Side-chain replacements in a minibinder against a PPOX class F420-dependent oxidoreductase

The target is a PPOX class F420-dependent oxidoreductase from a Chloroflexota bacterium. The site combines a helix bearing aliphatic side chains and arginines with neighbouring strands and loops. The binder is a helical protein of 73 residues. All structures and outcomes described here are computed rather than measured, and real binding may differ.

Target sequence: MTASAIPVRLTEAMLVDLVTFRGNGTPVHTPVLSTPRGATLLVRTHHTAGKLKRIRQRPVVEVAPCDGRGRLIGPARPGTARILPASETDECLDLLHARHGLIGRLATVLRHVRGMRDVIIEVSAS

Starting binder sequence: LFFFFLSPRFLRALARADRPGLEEFEEYAREHGPAAAARILFQALKQVASDDDDEDDEFAREYKRLAREYLPP

The two are predicted to dock like this:
């Protein structure tokens, strides 16, 4: 048996460091609230976020579990990001709110105050 | 940390929030005290600010300005 060390599992992490890449390959780190859906992770952003531009150009991302300061608490893993259609947004927000409670709902309120439209990113294993 | 959330500009933005979400936060603050409420609000603000990592967004600028203004030297 070729057992290896078991890292903090991505489905157990409340926060992940989502890494997206600029056109020149420069990584951009953003700690985000996440929730699992089946074998994938869901994260929320808004319609004009820079990470959406980066994902549209290059859907390759990295995710790692992190703490509230963004410090990694487990290994980074490669992933593929998909921007979900608007028809899935409400269901995915319900999942995020159920997992994160007041923090998630308050973040949604603050975004809505700013006139932001919610967009969900799904991250699959690569 | 608590005084970070007392900026007039930030308070005006929050007062325009969805009332049920705002009322939930206010009840939490009453039940758990201002330090716990500040932590929750700060975590929520971090999530909103992280969405604008490359663009000058008014909210992200205000969040960063408030963080600098209230951080100890």
């Amino acid at each position: 048996m070729t057992a290896s060390a078991i890292p903090v599992r991505l489905t157990e992490a409340m926060l992940v460091d989502l890494v997206t890449f600029r056109g020149n390959g420069t990584p951009v780190h953003t700690p985000v609230l996440s929730t699992p859906r089946g074998a994938t992770l869901l994260v929320r952003t808004h319609h004009t976020a820079g990470k959406l531009k980066r994902i549209r150009q290059r859907p390759v991302v990295e995710v790692a579990p992190c703490d509230g300061r963004g410090r990694l608490i487990g290994p980074a893993r490669p992933g593929t990001a998909r921007i979900l259609p608007a028809s899935e947004t409400d269901e995915c927000l319900d999942l995020l709110h159920a997992r994160h409670g007041l923090i998630g709902r308050l973040a949604t309120v603050l975004r809505h105050v700013r006139g932001m439209r919610d967009v969900i990113i799904e991250v699959s294993a690569s | 940390l608590f005084f970070f959330f007392l900026s007039p500009r930030f308070l005006r933005a929050l007062a325009r929030a969805d009332r049920p979400g705002l009322e939930e936060f206010e009840e939490y603050a009453r039940e758990h005290g201002p330090a716990a409420a500040a932590r929750i609000l700060f975590q929520a603000l971090k999530q909103v600010a992280s969405d604008d990592d490359d663009e000058d967004d008014e909210f992200a600028r205000e969040y960063k300005r408030l963080a600098r203004e209230y951080l100890p030297p």

In the starting model, the binder's second and third helices lie against target L102, I103, L106, A107 and L110, and an acidic binder loop faces target R22, K51, R54 and R111. Each variant is made from, and compared with, the best design so far, called the template.

The first variant replaces S with E at position 50, a binder loop residue whose backbone hydrogen-bonds to target K51. With this replacement, the binder is predicted to bind about as before, and the template stays. E50 rests against target P31, while binder L41 loses contact with target L106 and binder D54 loses its salt bridge to target R22. The new packing may simply offset these losses.

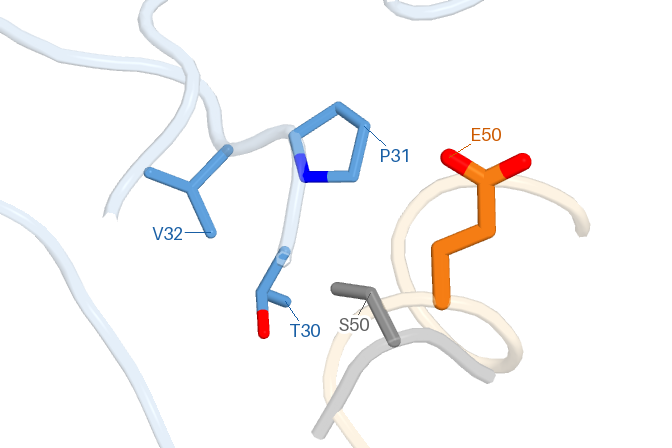
S to E at position 50 near target T30, P31 and V32, with the old side chain gray, the new one orange and target residues blue. Throughout, dashed lines are the polar contacts of just the one model drawn; the discussion ignores those that don't recur across predictions.

Next, D is replaced with W at position 51, where the aspartate touches target T45 and H46 and forms salt bridges with target K51 and R111. The variant's predicted binding falls far below the template's, so D51 is kept. No reliable bound arrangement emerges. A bulky, neutral indole probably suits this basic patch much less well than a small carboxylate.

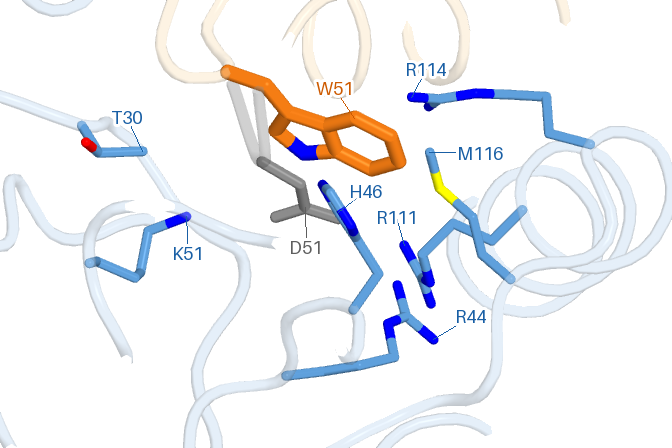
D to W at position 51, with target residues including H46, K51 and R111.

D to N at position 18 removes the charge from a loop residue that only grazes target V109. Relative to the template, the computed outcome is a wash, and the change is dropped. N18 makes no persistent contact, which suggests that the charge matters little here.

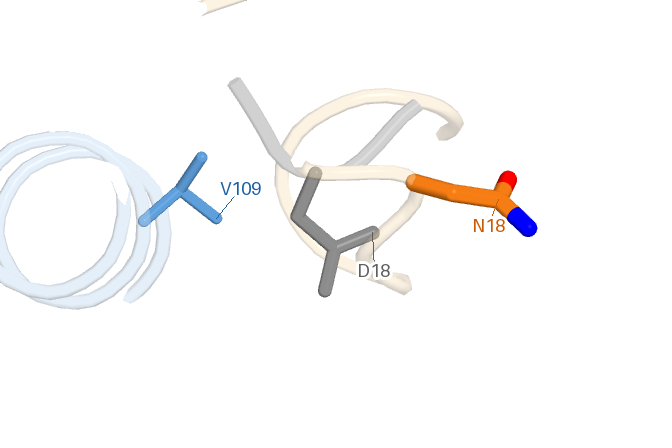
D to N at position 18, shown with target V109.

Q to T at position 47 shortens a third-helix residue that lies against target V32 and L33, hydrogen-bonds to the L33 backbone, and bonds through its own backbone to target R111. The resulting binder is expected to hold the target much as before, and Q47 stays. T47 retains only the packing on target L33, while binder D51 gains contact with target V32 and binder D54 parts from target R22. The glutamine's hydrogen bonds thus appear dispensable.

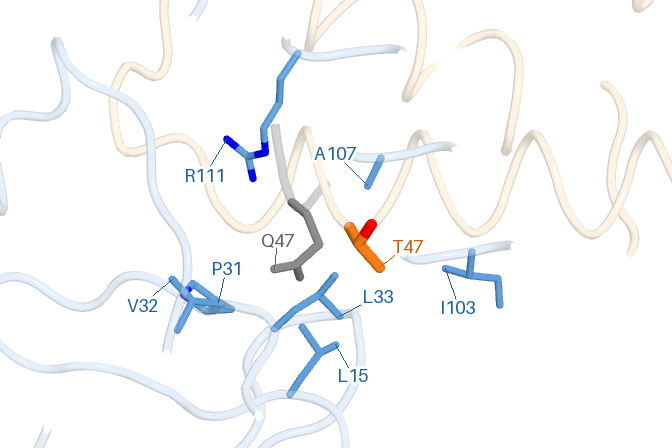
Q to T at position 47, with target residues including V32, L33 and R111.

E to V at position 24 alters a second-helix residue that touches target L102 and forms a salt bridge with target R105. This variant underperforms the template in predicted binding and is set aside. Its placement on the target is uncertain, so new contacts cannot be assigned. Loss of the charge pair is a plausible cause, as is valine's weaker preference for helices.

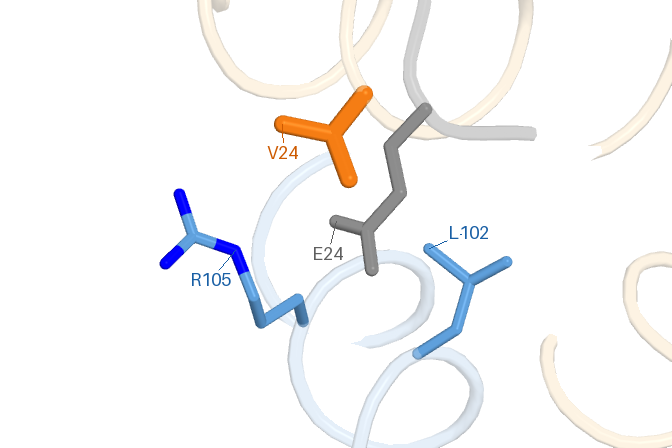
E to V at position 24, shown with target L102 and R105.

R to K at position 16 changes a first-helix residue with no lasting target contact. The modelled outcome is neither a gain nor a loss, and the template is unchanged. K16 also stays free of the target, consistent with a mild exchange outside the interface.

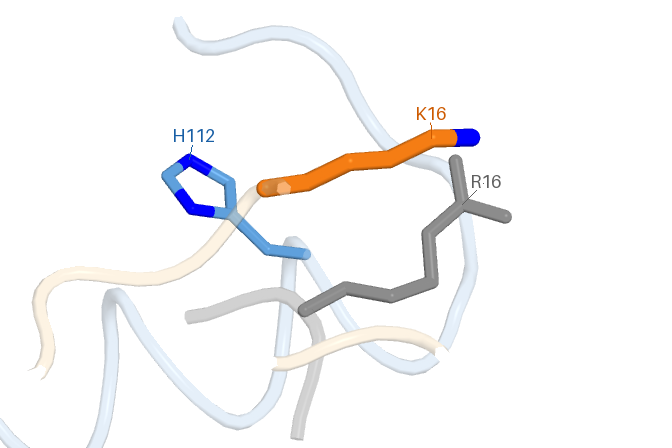
R to K at position 16, with target H112 and the earlier binder superimposed on the new pose.

V to L at position 48 enlarges a third-helix side chain seated against target A107, L110 and R111. With leucine in place, predicted binding is about the same, and V48 is retained. L48 touches the same residues, and binder E55 gains a salt bridge to target R22. This surface seems to accept either aliphatic side chain.

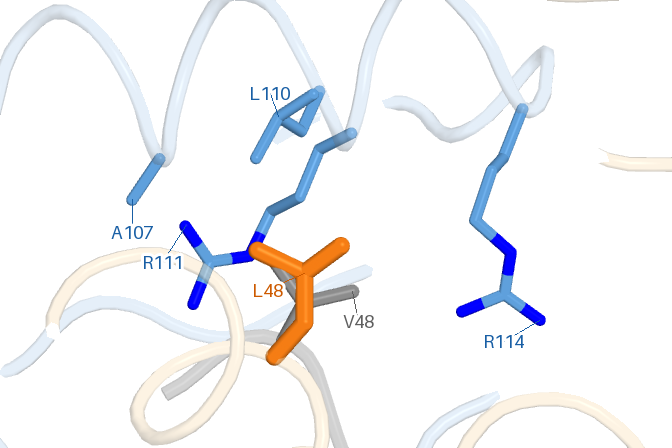
V to L at position 48, shown with target A107, L110, R111 and R114.

Q to W at position 47 returns to the glutamine that contacts target V32, L33 and R111. The variant's computed binding is weaker than the template's, and it is discarded. The model finds no dependable pose. Because threonine is tolerated here without the glutamine's hydrogen bonds, crowding by the large ring is a likelier explanation than the loss of those bonds.

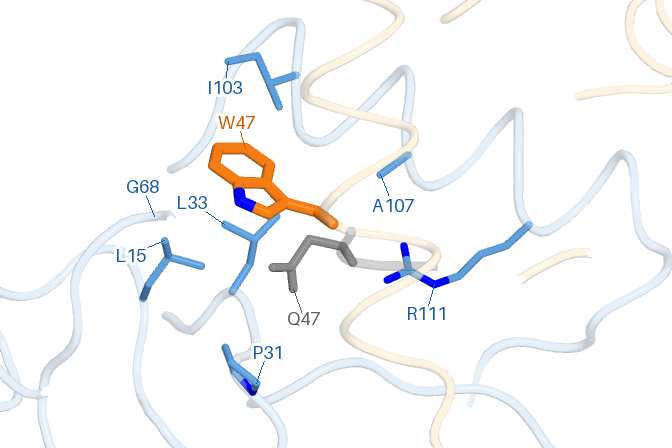
Q to W at position 47, with target residues including P31, L33, A107 and R111.

D to R at position 57 reverses the charge of a loop residue in marginal contact with target R114. Against the template, the predicted result is a wash, and D57 stays. R57 has no stable target partner, but binder D56 now pairs with target R114, so a neighbouring acid may compensate.

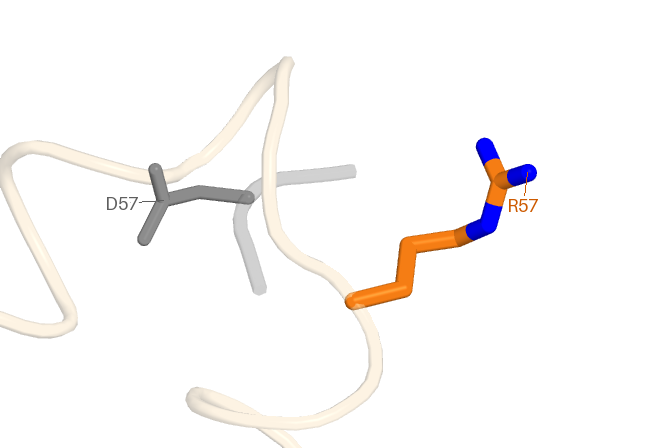
D to R at position 57, with the earlier binder superimposed on the new pose and no target residue near enough to draw.

Q to M at position 43 replaces a third-helix residue resting on target I103. The binder is expected to bind as tightly as before, and the replacement is not carried forward. M43 also rests on target I103, and binder L14 gains contact with target V113. The two side chains have similar reach and probably cover the isoleucine comparably.

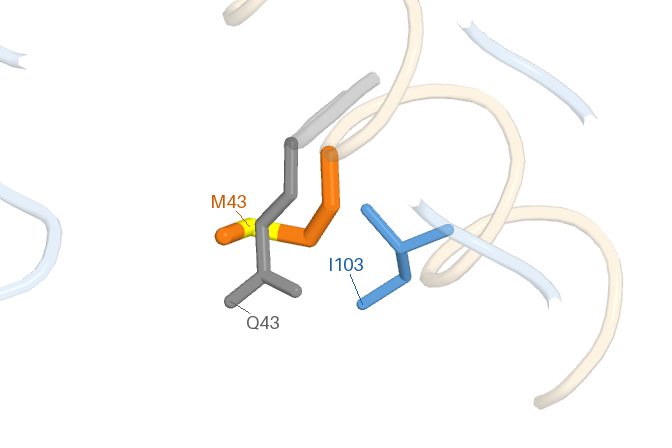
Q to M at position 43, shown with target I103.

A to D at position 44 introduces a charge where the third helix meets target L106 and A107. In predicted binding, this variant underperforms the template by a wide margin, and A44 is kept. The binder can no longer be placed with confidence. A carboxylate here would probably have to shed water and squeeze into a nonpolar space suited to a methyl group.

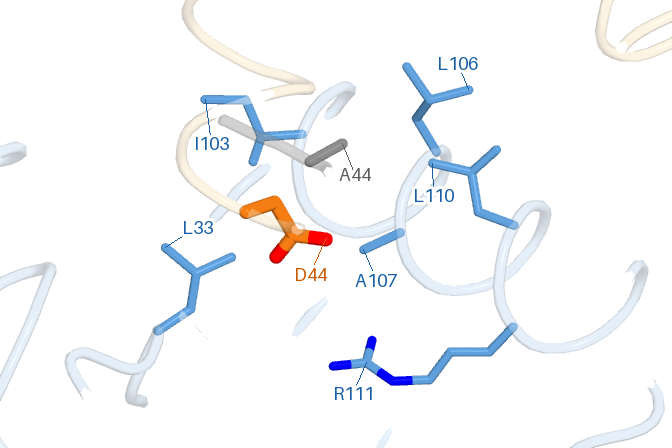
A to D at position 44, with the variant superimposed on the earlier pose beside target residues including I103, L106, A107 and L110.

G to V at position 21 adds a side chain to a second-helix residue that only brushes target V109. The predicted outcome is a gain, and this variant becomes the template. V21 packs against target R105, L106 and V109. Binder L14 and F59 now reach target L110, and binder Q43 hydrogen-bonds to the backbone of target G68. Meanwhile, binder L41 leaves target L106, and binder D51 and D54 lose their salt bridges to target R111 and R22, respectively. Valine likely fills a gap against the target helix, and removing glycine may also steady the binder's own helix.

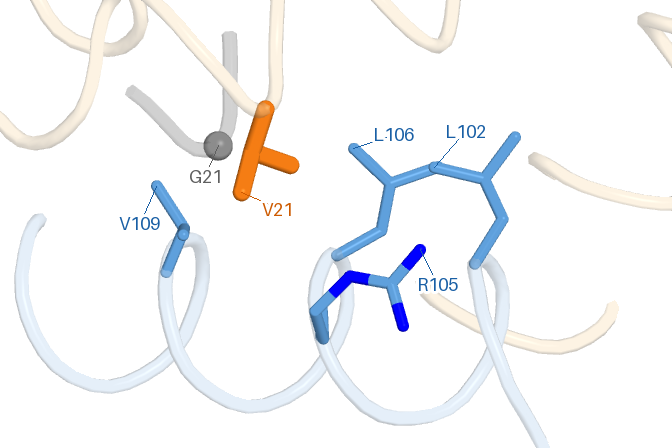
G to V at position 21, shown with target L102, R105, L106 and V109.

S to E at position 50 is repeated on the V21 template, where the serine lightly touches target T30, P31 and K51. The binder's modelled affinity stays about level, and S50 remains. E50 again lies against target P31, and binder D51 gains salt bridges to target K51 and R111. However, binder L14 leaves target L110, and binder Q43 and Q47 lose hydrogen bonds to target G68 and R111, respectively. These exchanges apparently cancel.

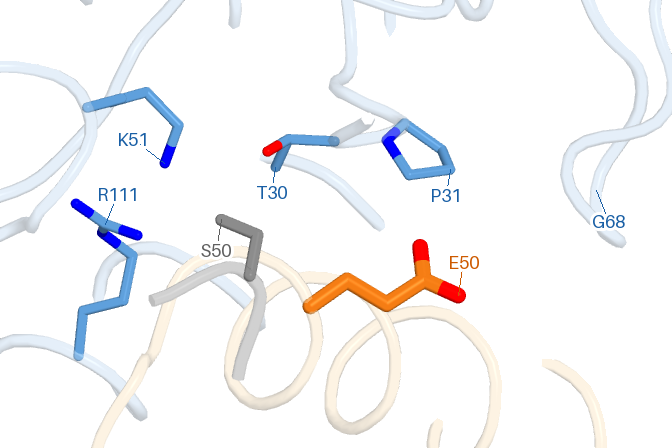
S to E at position 50, with target residues including T30, P31 and K51.

F to Y at position 42 adds a hydroxyl to a third-helix ring that just reaches target G68. The variant far outperforms the template in predicted binding and takes its place, carrying V21 and Y42 forward. Y42 lies against target R69. Binder Q43 gains contact with target L15, binder D51 touches target G50 and pairs with target K51, and binder L14 loses contact with target V109. A ring with a polar tip may suit the arginine-bearing loop and help settle this edge of the interface, although the contact changes are modest for so large an effect.

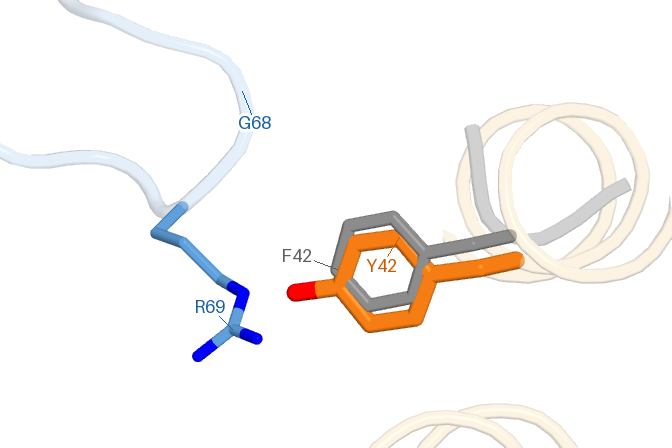
F to Y at position 42, shown with target G68 and R69.

S to E at position 50 is then made in this template, where the serine has no consistent target contact. The computed outcome is again a wash, and serine is retained. E50 only skims target T30 and K51. Binder V48 gains target M116, while binder Y42 and D51 lose their packing on target R69 and G50, respectively. Since the R69 contact disappears without an evident penalty, it is probably not the whole reason that tyrosine helps.

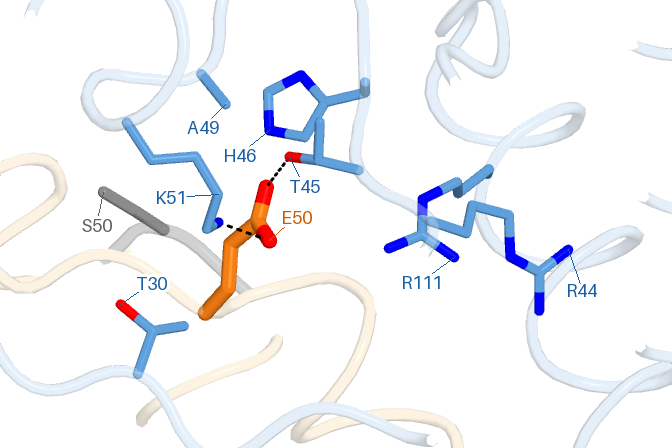
S to E at position 50, with the earlier binder superimposed on the new pose near target residues including T30 and K51.

D to A at position 53 trims a loop residue that pairs with target R54 in the starting model but has no steady partner in the current template. With alanine in place, the binder is predicted to bind as before, and D53 stays. A53 likewise makes no regular contact, suggesting that not every acid in this loop contributes.

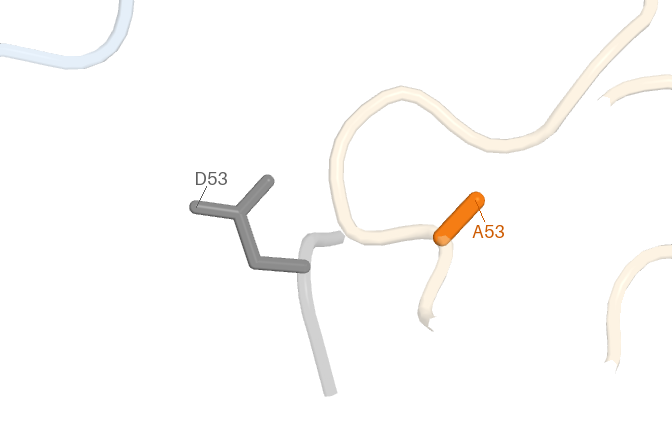
D to A at position 53, with the earlier binder superimposed on the new pose and no target residue within drawing range.

F to L at position 10 shrinks a first-helix side chain that rests on target L110. The variant's predicted binding exceeds the template's, so L10 joins V21 and Y42 in a new template. L10 itself scarcely reaches target L110, but binder L14 gains contact with target V109 and binder V48 with target M116. Binder D51 loses its packing on target G50 and a hydrogen bond to the target K51 backbone. The benefit may be indirect, with the smaller residue letting nearby nonpolar groups settle against the target.

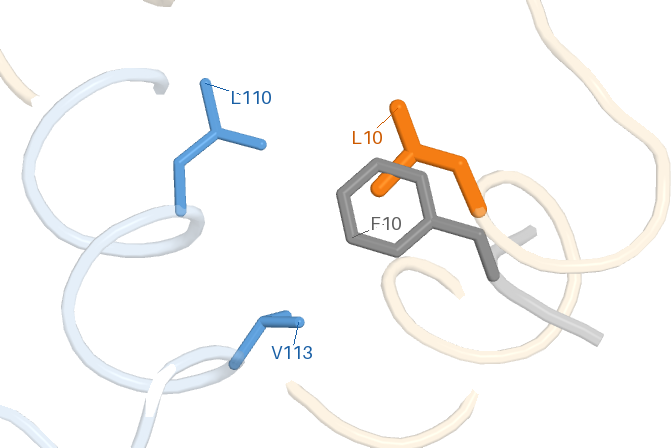
F to L at position 10, shown with target L110 and V113.

F to L at position 25 makes the same exchange in the second helix, where the ring covers target L102 and L106. The expected outcome is no clear change from the template, which keeps F25. L25 touches only target L102, and binder L14 takes up contact with target L106, perhaps compensating. Binder V21, Y28 and Y42 lose their packing on target R105, L102 and R69, respectively, at no apparent net cost.

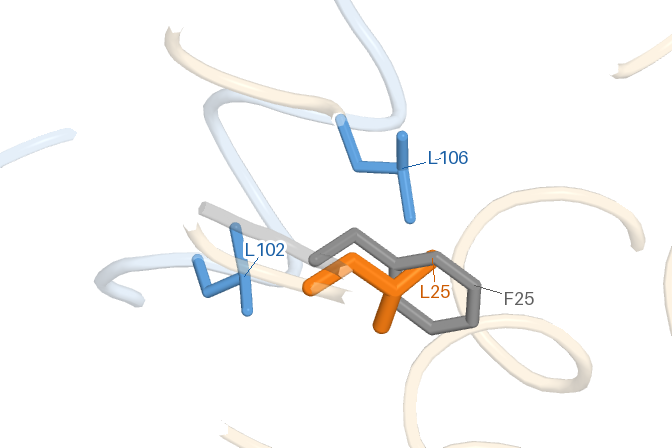
F to L at position 25, shown with target L102 and L106.

Y to F at position 63 removes the hydroxyl from a fourth-helix residue with no sustained target contact. The binder is then predicted to bind far more loosely, and Y63 is kept. F63 lies against target R114, and binder K46, S50 and D51 gain hydrogen bonds to target G68, P31 and K51, respectively. Binder Y42 loses target R69, and binder V48 loses target M116. These shifts do not readily explain so large a drop, and the hydroxyl may instead support the binder's own fold.

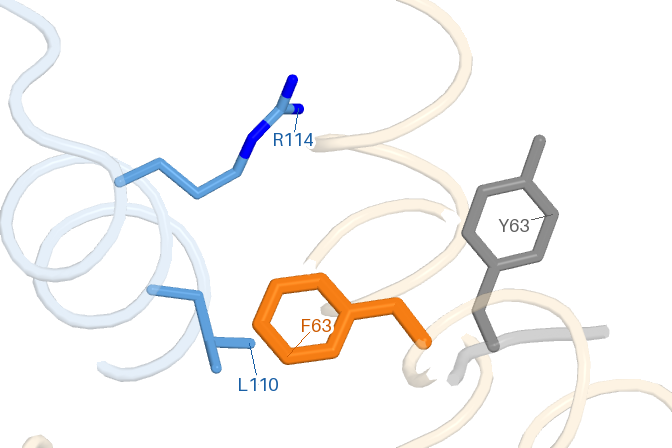
Y to F at position 63, with target L110 and R114 and the earlier binder superimposed on the new pose.

The best design overall carries G to V at position 21, F to Y at position 42 and F to L at position 10. Its predicted binding is far better than that of the starting design, and its interface is modelled with confidence.

Final binder sequence: LFFFFLSPRLLRALARADRPVLEEFEEYAREHGPAAAARILYQALKQVASDDDDEDDEFAREYKRLAREYLPP

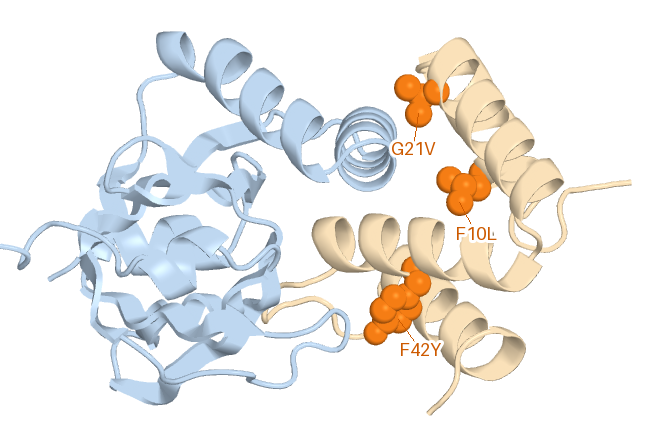
The whole final complex, with the target pale blue, the binder pale orange and the side chains that differ from the start as orange spheres.

The predictions favor a binder that covers the target helix from L102 to L110 with closely fitted, mostly nonpolar side chains, here binder L14, V21, F25, Y28, I40, A44, L45 and V48. Valine is preferred to glycine at position 21, and leucine to phenylalanine at position 10, while positions 25 and 48 tolerate leucine. Around this core, the models favor tyrosine at position 42, beside the target's G68 and R69, and acids at positions 24 and 51, facing target R105 and K51. Binder position 47 meets the target strand and accepts glutamine or threonine. The changes to avoid are aspartate at position 44, tryptophan at position 47, nonpolar replacements for the acids at positions 24 and 51, and removal of the binder's Y63 hydroxyl, even though that residue makes no steady contact with the target. The charge changes tried at binder loop positions 18, 50, 53 and 57 offer no predicted advantage.